# Varying a nanobody against a Microvirga DUF2188 protein

A lone phenylalanine sits on a strand of the DUF2188 domain-containing protein from Microvirga, near a helix rich in alanine and valine. This greasy patch, bordered by polar side chains, was the site for a series of nanobody designs.

Target, possibly one domain of the full protein: MSEQDLYVIRASGEGWAVHLGEETLGRFGERPQAIEAAVVVAEASARQGKAAGVVLEEGDDQVPIWDAGRDAYSDLS

Starting nanobody: QLQLVESGGGLVQAGGSMRLSCAASRNPPPFNLGWHRQAPGKQRELVAKIEDITTDYADSVKGRFTISRDNTKNTVYLQMNSLKVEDTAVYYCAARNIIGGETYWGQGTQVTVSS

Backbone model:
């Protein structure tokens, strides 16, 4: 696991939630909305100089959706 | 859970100045940040906020208070000048993430303006 802000999209009731660690950042009715929102905050993290990524939680798996940097720093620009 | 830590409050004489600070406890996601206050017997009111590059102020403080942000430190400041007794209140830092509706509040810091 890279050192980064990892935003996790997780099913929550009949909808979808975006998490960072134990914090729930938002809830959305449809998965594409949650994905877009997760990418928005991850891109904002990257603009602040932080590595960031988005994963989708499917059952026991985490599916990579987006990665601002392959690195704690600069592998992805 | 995200924690907001206010500092800088205290006792000040009318006409004086004071600077409040609010820092996130850890590397947070981007938030819209601001200051609210609540005087005894009154409802909590917005004092100042920053949303991206836009600032907004309550009419009662415009020209006297200035909000600013240091994005590299995830800290927001409230510079309060020409303080009046009416500014006496508990000041709360607030953060609302840019994708959600929930607002996170600090514990509050007392500002007391004496005449």
């Amino acid at each position: 696991m890279s050192e980064q802000d990892l935003y996790v999209i997780r099913a929550s009731g009949e909808g979808w939630a975006v998490h960072l660690g134990e914090e729930t950042l938002g809830r959305f009715g449809e998965r594409p909305q949650a994905i877009e929102a997760a990418v928005v905050v991850a891109e904002a993290s990257a603009r602040q100089g932080k590595a960031a990524g988005v994963v989708l939680e499917e059952g026991d798996d985490q599916v990579p959706i987006w990665d601002a940097g392959r690195d704690a720093y600069s592998d992805l620009s | 859970q995200l924690q907001l830590v206010e500092s800088g409050g205290g006792l000040v004489q009318a006409g004086g100045s004071m600077r409040l600070s609010c820092a996130a406890s850890r590397n947070p996601p981007p938030f819209n940040l601001g200051w609210h206050r609540q005087a005894p017997g009154k409802q909590r009111e917005l004092v100042a906020k920053i949303e991206d590059i836009t600032t907004d102020y309550a009419d009662s403080v415009k020209g006297r208070f200035t909000i600013s942000r240091d994005n590299t430190k995830n800290t927001v400041y409230l510079q309060m000048n020409s303080l009046k007794v009416e500014d006496t209140a508990v000041y709360y830092c607030a953060a609302r993430n840019i994708i959600g509706g929930e607002t996170y509040w600090g514990q509050g810091t007392q500002v007391t303006v004496s005449s």

Every structure and binding outcome here was computed, and none was measured. Each design was compared with its parent, the best nanobody up to that point. Residues are numbered sequentially along each chain, without an antibody scheme.

## Design 1: position 98

With asparagine in place of Ile98, the nanobody was predicted to perform worse than the parent. This CDR3 isoleucine had rested on the target's Val40 and Val41, and the variant had no reliable pose. A polar amide probably made a poor partner for the valines.

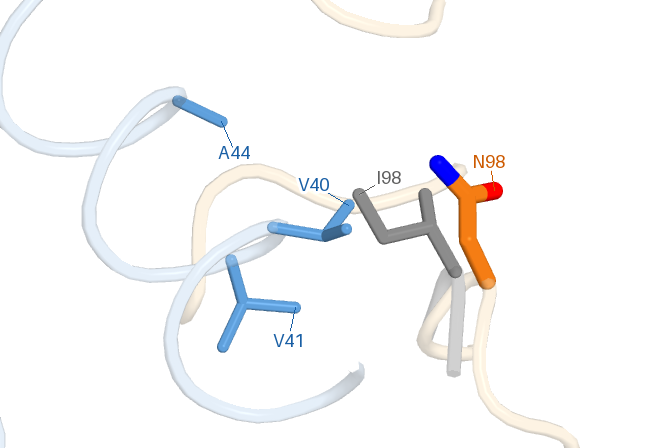
Asparagine (orange) in place of Ile98 (gray), with target Val40, Val41 and Ala44 (blue). Dashes in these pictures mark polar contacts in a single prediction; the text counts only contacts that most of the models share.

## Design 2: position 30

Threonine in place of Pro30 seemed to hurt predicted binding. The proline, in CDR1, had lain against the target's Ala44, whereas threonine's placement was uncertain. Proline restricts the backbone, so its loss may have let the loop wander.

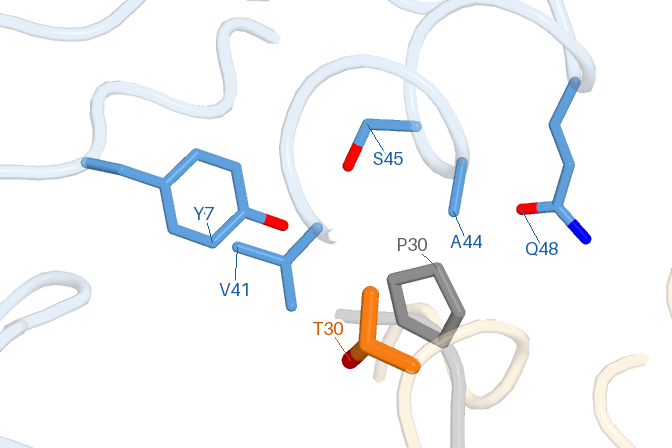
Threonine in place of Pro30, with target Val41, Ala44 and Gln48.

## Design 3: positions 27 and 30

With glutamate in place of Asn27 and tyrosine in place of Pro30, the modelled grip loosened. Asn27, in CDR1, had hydrogen-bonded to the target's Lys50. Glutamate could in principle pair with lysine, but no dependable pose emerged, and either mutation could have been responsible.

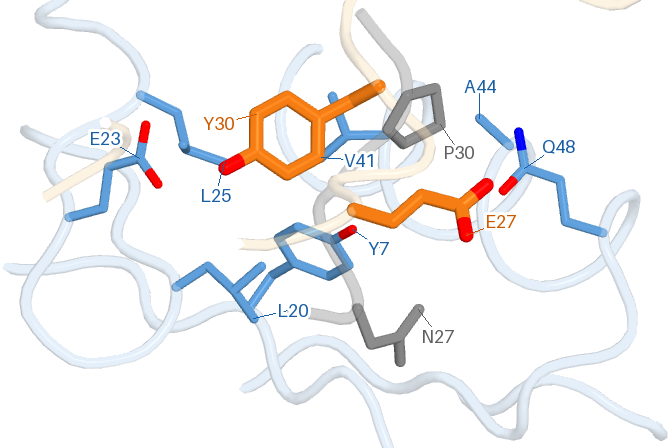
Glutamate and tyrosine in place of Asn27 and Pro30, with target Leu20, Leu25 and Ala44.

## Design 4: positions 98 and 100

Predicted affinity turned out lower with valine in place of Ile98 and methionine in place of Gly100. The glycine had only grazed the target's Leu25. Valine shortened a hydrophobic side chain while methionine added bulk to CDR3, but the complex was too uncertain to show which mattered.

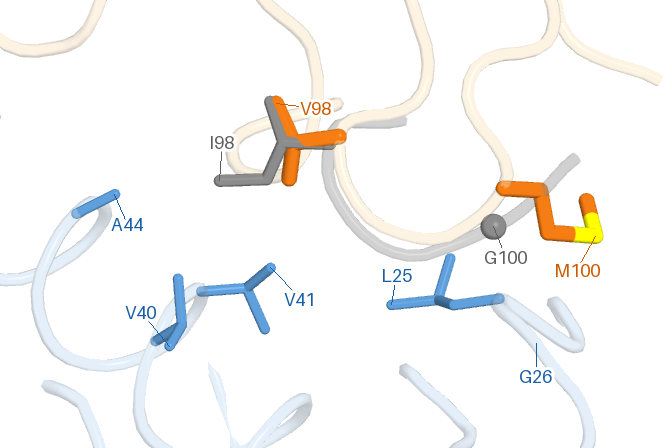
Valine and methionine in place of Ile98 and Gly100, with target Leu25, Val40 and Val41.

## Design 5: positions 31 and 98

With tyrosine in place of both Phe31 and Ile98, the nanobody was predicted to perform better, and it became the parent. Phe31, in CDR1, had lacked a steady partner, while tyrosine, with its added hydroxyl, hydrogen-bonded to the target's Glu23. Tyr98 still touched target Val41 but no longer Val40.

CDR1 also resettled. Pro29 left the target's Leu20 and Leu25 for Ala44, Pro30 picked up Leu25, and Pro28 lost its backbone hydrogen bond to target Lys50. The bond from Tyr31 was a plausible source of the gain, though the mutations arrived together.

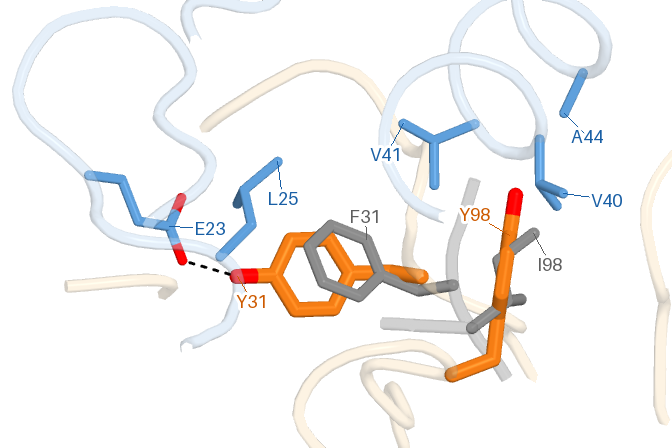
Tyrosines in place of Phe31 and Ile98, with target Glu23, Val40 and Val41.

## Design 6: positions 29 and 97

Serine in place of both Pro29 and Asn97 seemed not to matter for predicted binding, so the parent stayed. Pro29 had leaned on the target's Ala44, Ser45 and Gln48, whereas Ser29 hydrogen-bonded to its Asp5, Gln48 and Lys50. In CDR3, Ser97 gave up asparagine's hydrogen bond to the backbone of target Leu25. Gains and losses may have cancelled, or both may have been small.

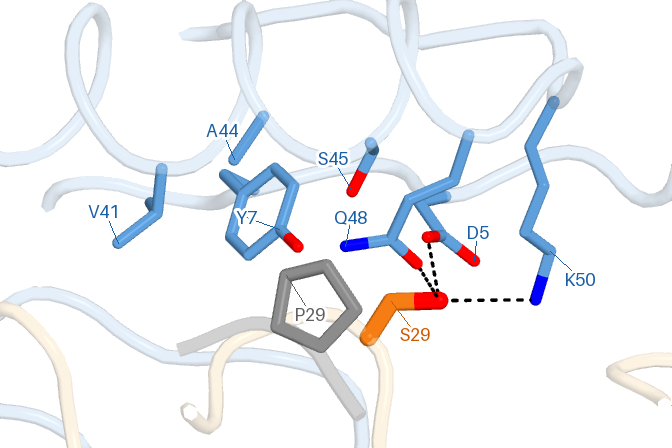
Serine in place of Pro29, with target Asp5, Gln48 and Lys50.

## Design 7: positions 31 and 99

With glycine in place of Tyr31 and arginine in place of Ile99, the computed grip loosened sharply. Ile99, in CDR3, had nestled among the target's Leu25, Ala37 and Val41, probably an inhospitable spot for a charge. Glycine also removed the side chain that reached target Glu23, and no convincing pose remained.

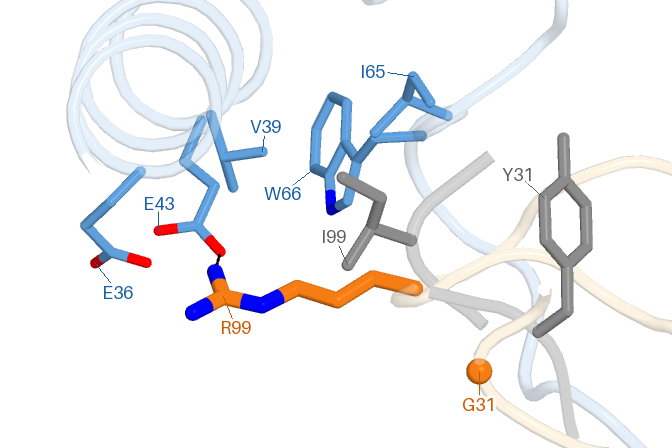
Glycine and arginine in place of Tyr31 and Ile99, with the parent laid onto the new pose near target Glu36, Glu43 and Trp66.

## Design 8: positions 52 and 99

Expected affinity fell steeply with glycine in place of Asp52 and threonine in place of Ile99. Asp52, in CDR2, had formed a salt bridge with the target's Arg47. The new pose was doubtful, but removing that charge and bringing a hydroxyl to the greasy patch could both have hurt.

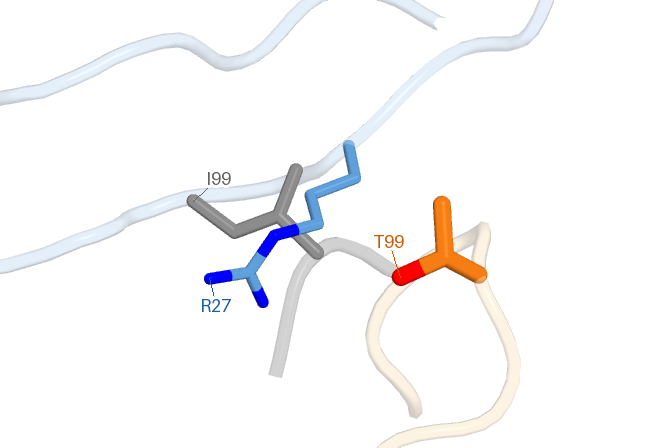
Threonine in place of Ile99, with the parent laid onto the new pose near target Arg27.

## Design 9: position 29

With glycine in place of Pro29, the nanobody was predicted to perform far worse. It could not be placed reliably. Glycine has no side chain to lay against the target's Ala44, Ser45 and Gln48, and it may also have left CDR1 too flexible.

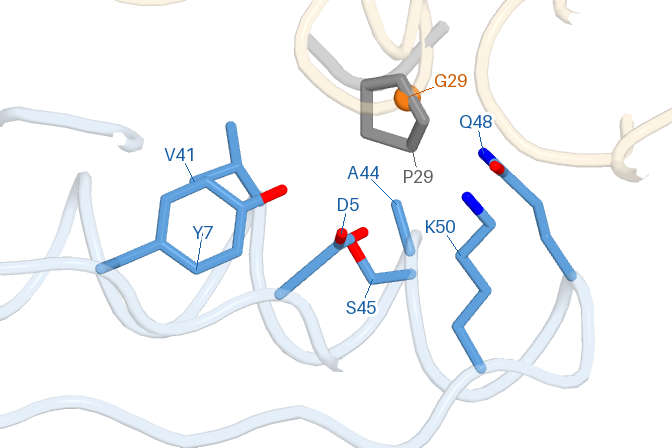
Glycine in place of Pro29, with target Ala44, Ser45 and Gln48.

## Design 10: positions 29 and 99

Tryptophan in place of Pro29 and valine in place of Ile99 seemed to hurt modelled binding badly. Tryptophan may have crowded the target helix where proline had fitted, while valine may have underfilled the hydrophobic patch. No trustworthy structure was available to check either idea.

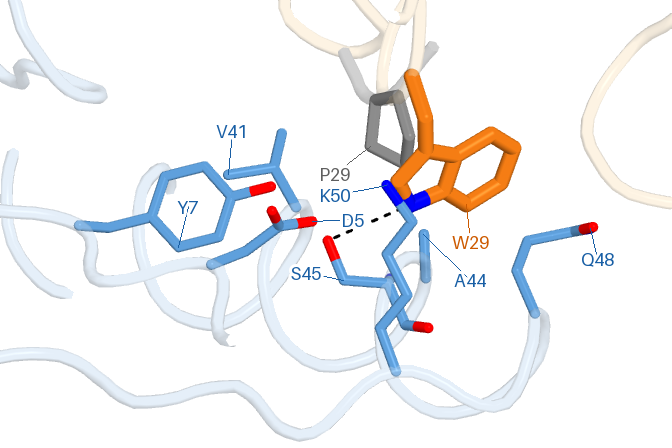
Tryptophan in place of Pro29, with target Tyr7, Ala44 and Gln48.

## Design 11: positions 31 and 99

With leucine in place of Tyr31 and proline in place of Ile99, the predicted grip slackened greatly. Leucine's side chain cannot hydrogen-bond to the target's Glu23, and proline may have bent CDR3 away from the patch. The new contacts remained unresolved.

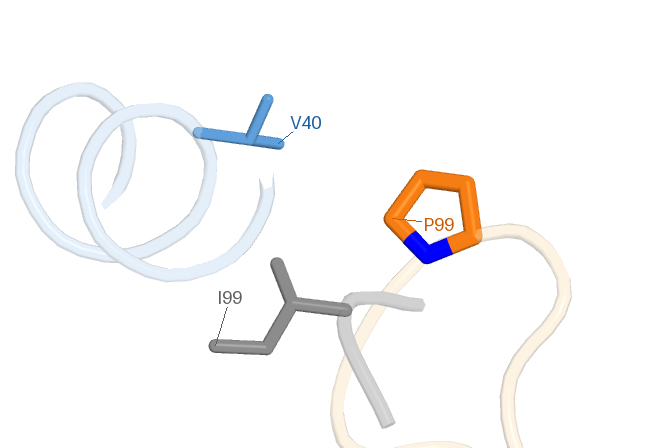
Proline in place of Ile99, with the parent laid onto the new pose near target Val40.

## Design 12: positions 30 and 100

Computed affinity came out much lower with isoleucine in place of Pro30 and leucine in place of Gly100. Pro30 had sat against the target's Leu25 and Val41, while Gly100 skimmed its Leu25 and Gly26. The variant found no settled pose, perhaps because loop shape mattered more than extra hydrophobic surface.

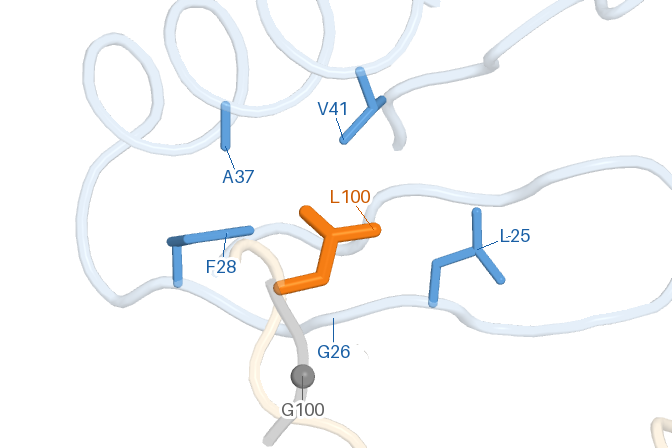
Leucine in place of Gly100, with target Leu25, Gly26 and Phe28.

## Design 13: positions 26 and 99

With tyrosine in place of Arg26 and leucine in place of Ile99, the nanobody was predicted to perform worse. Arg26, in CDR1, had made a salt bridge to the target's Glu23, which tyrosine cannot reproduce. Leucine kept isoleucine's size but moved its branch point. The pose was uncertain, and the two effects could not be separated.

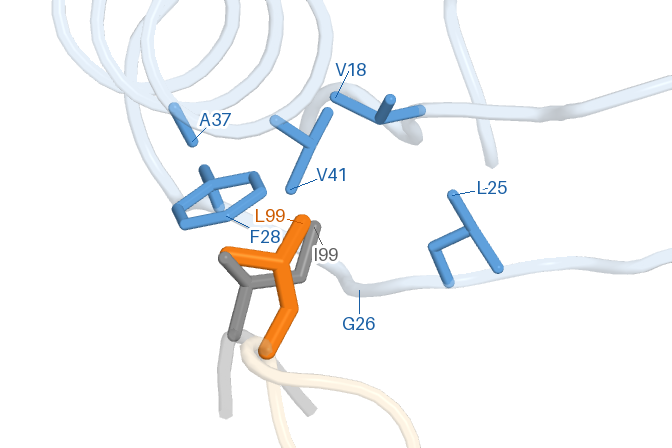
Leucine in place of Ile99, with target Val18, Phe28, Ala37 and Val41.

## Design 14: position 29

Serine in place of Pro29, on its own, seemed to make little difference to predicted binding and was not kept. It hydrogen-bonded to the target's Asp5 and Gln48, and the nanobody's framework Arg69 also reached Gln48. These bonds may only have repaid the loss of proline's packing and rigidity, something glycine could not do.

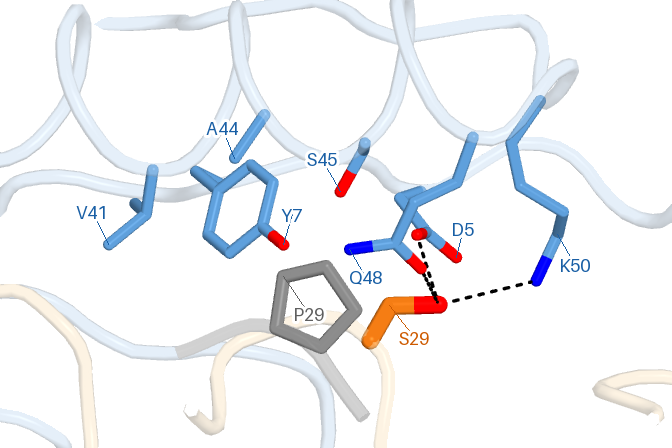
Serine in place of Pro29, with target Asp5, Ala44 and Gln48.

## Design 15: positions 29 and 100

With serine in place of Pro29 and threonine in place of Gly100, the modelled grip tightened, and both mutations were carried forward. Ser29 bonded to the target's Asp5, Gln48 and Lys50, while the nanobody's Asn27 and Pro30 gained contact with target Leu20.

Since serine alone had been neutral, threonine appeared to tip the balance in this setting. Its own contacts did not explain why: like glycine, it merely brushed the target's Leu25 and Gly26.

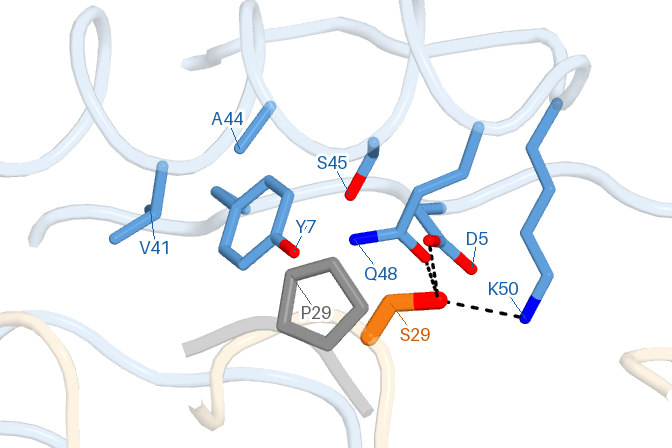
Serine in place of Pro29, with target Asp5, Gln48 and Lys50.

## Design 16: positions 27 and 30

Predicted affinity dropped heavily with glutamate in place of Asn27 and arginine in place of Pro30. Asn27 had hydrogen-bonded to the target's Asp5 and Lys50, and Pro30 had covered its Leu20 and Leu25. No firm pose emerged, but the aspartate may have repelled glutamate, and arginine probably suited the leucines poorly.

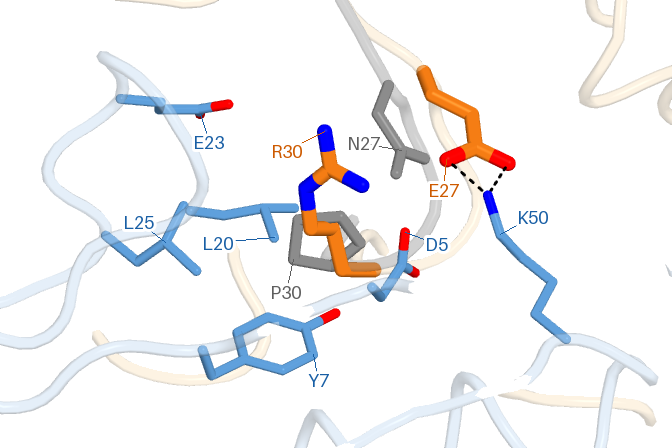
Glutamate and arginine in place of Asn27 and Pro30, with target Asp5, Leu20, Leu25 and Lys50.

## Design 17: position 98

With isoleucine back in place of Tyr98, the nanobody was predicted to perform far better, and it became the parent. Tyrosine had touched the target's Val41 and Ala44, and isoleucine touched only Val41, so the contacts did not account for the gain. Isoleucine may simply have fitted the helix better. The result also suggested that Tyr31 had driven the improvement in design 5.

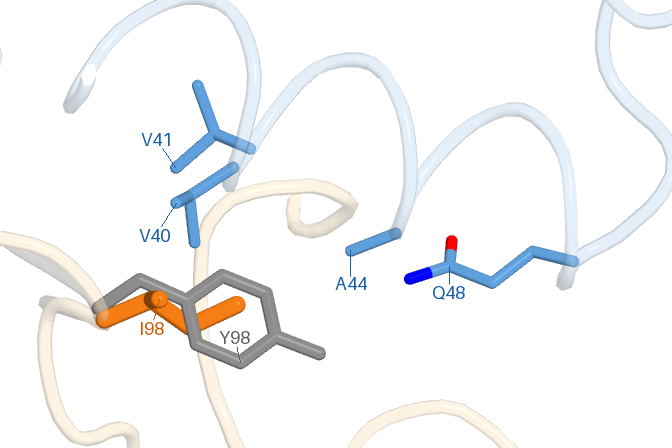
Isoleucine in place of Tyr98, with target Val40, Val41 and Ala44.

## Design 18: positions 31 and 52

Glutamine in place of Tyr31 and arginine in place of Asp52 seemed to hurt computed binding severely. Tyr31 had both pressed against and hydrogen-bonded to the target's Glu23, and Asp52 had paired with its Arg47. Glutamine may have fallen short, and the two arginines may have repelled each other, though the variant's position was unclear.

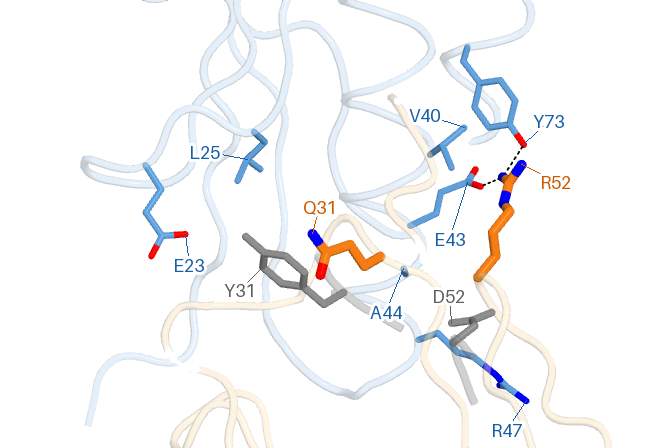
Glutamine and arginine in place of Tyr31 and Asp52, with target Glu23, Ala44 and Arg47.

## The best design

Design 17 finished on top, with a confidently modelled interface and far better predicted binding than the start. It carried serine in place of Pro29, tyrosine in place of Phe31 and threonine in place of Gly100.

Final nanobody: QLQLVESGGGLVQAGGSMRLSCAASRNPSPYNLGWHRQAPGKQRELVAKIEDITTDYADSVKGRFTISRDNTKNTVYLQMNSLKVEDTAVYYCAARNIITGETYWGQGTQVTVSS

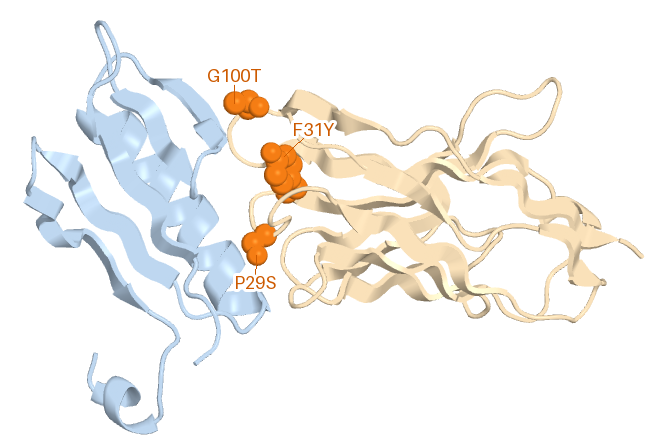
The final complex, with the target pale blue, the nanobody pale orange and side chains that differ from the start as orange spheres.

## What this target wants from a binder

At the hydrophobic centre, the predictions favored compact nonpolar side chains. The nanobody's Ile99 met the target's Val18, Phe28, Ala37 and Val41, and every design that replaced it lost ground, although each carried a second mutation. Isoleucine at 98 beat asparagine and tyrosine beside target Val41, and Pro30 covered the target's Leu20, Leu25 and Val41.

Around the rim, they favored matched polar partners: Tyr31 for the target's Glu23, Asp52 for its Arg47, Asn27 for its Asp5, and Ser29 for its Asp5, Gln48 and Lys50. Serine and proline served about equally at 29, and serine came out ahead only alongside Thr100.

The predictions argued against glycine at 29 and against giving up Pro30. Less certainly, because the mutations were paired, they also disfavored tryptophan at 29, long hydrophobic side chains at 100, charges aimed at the greasy patch and like charges facing each other across the rim.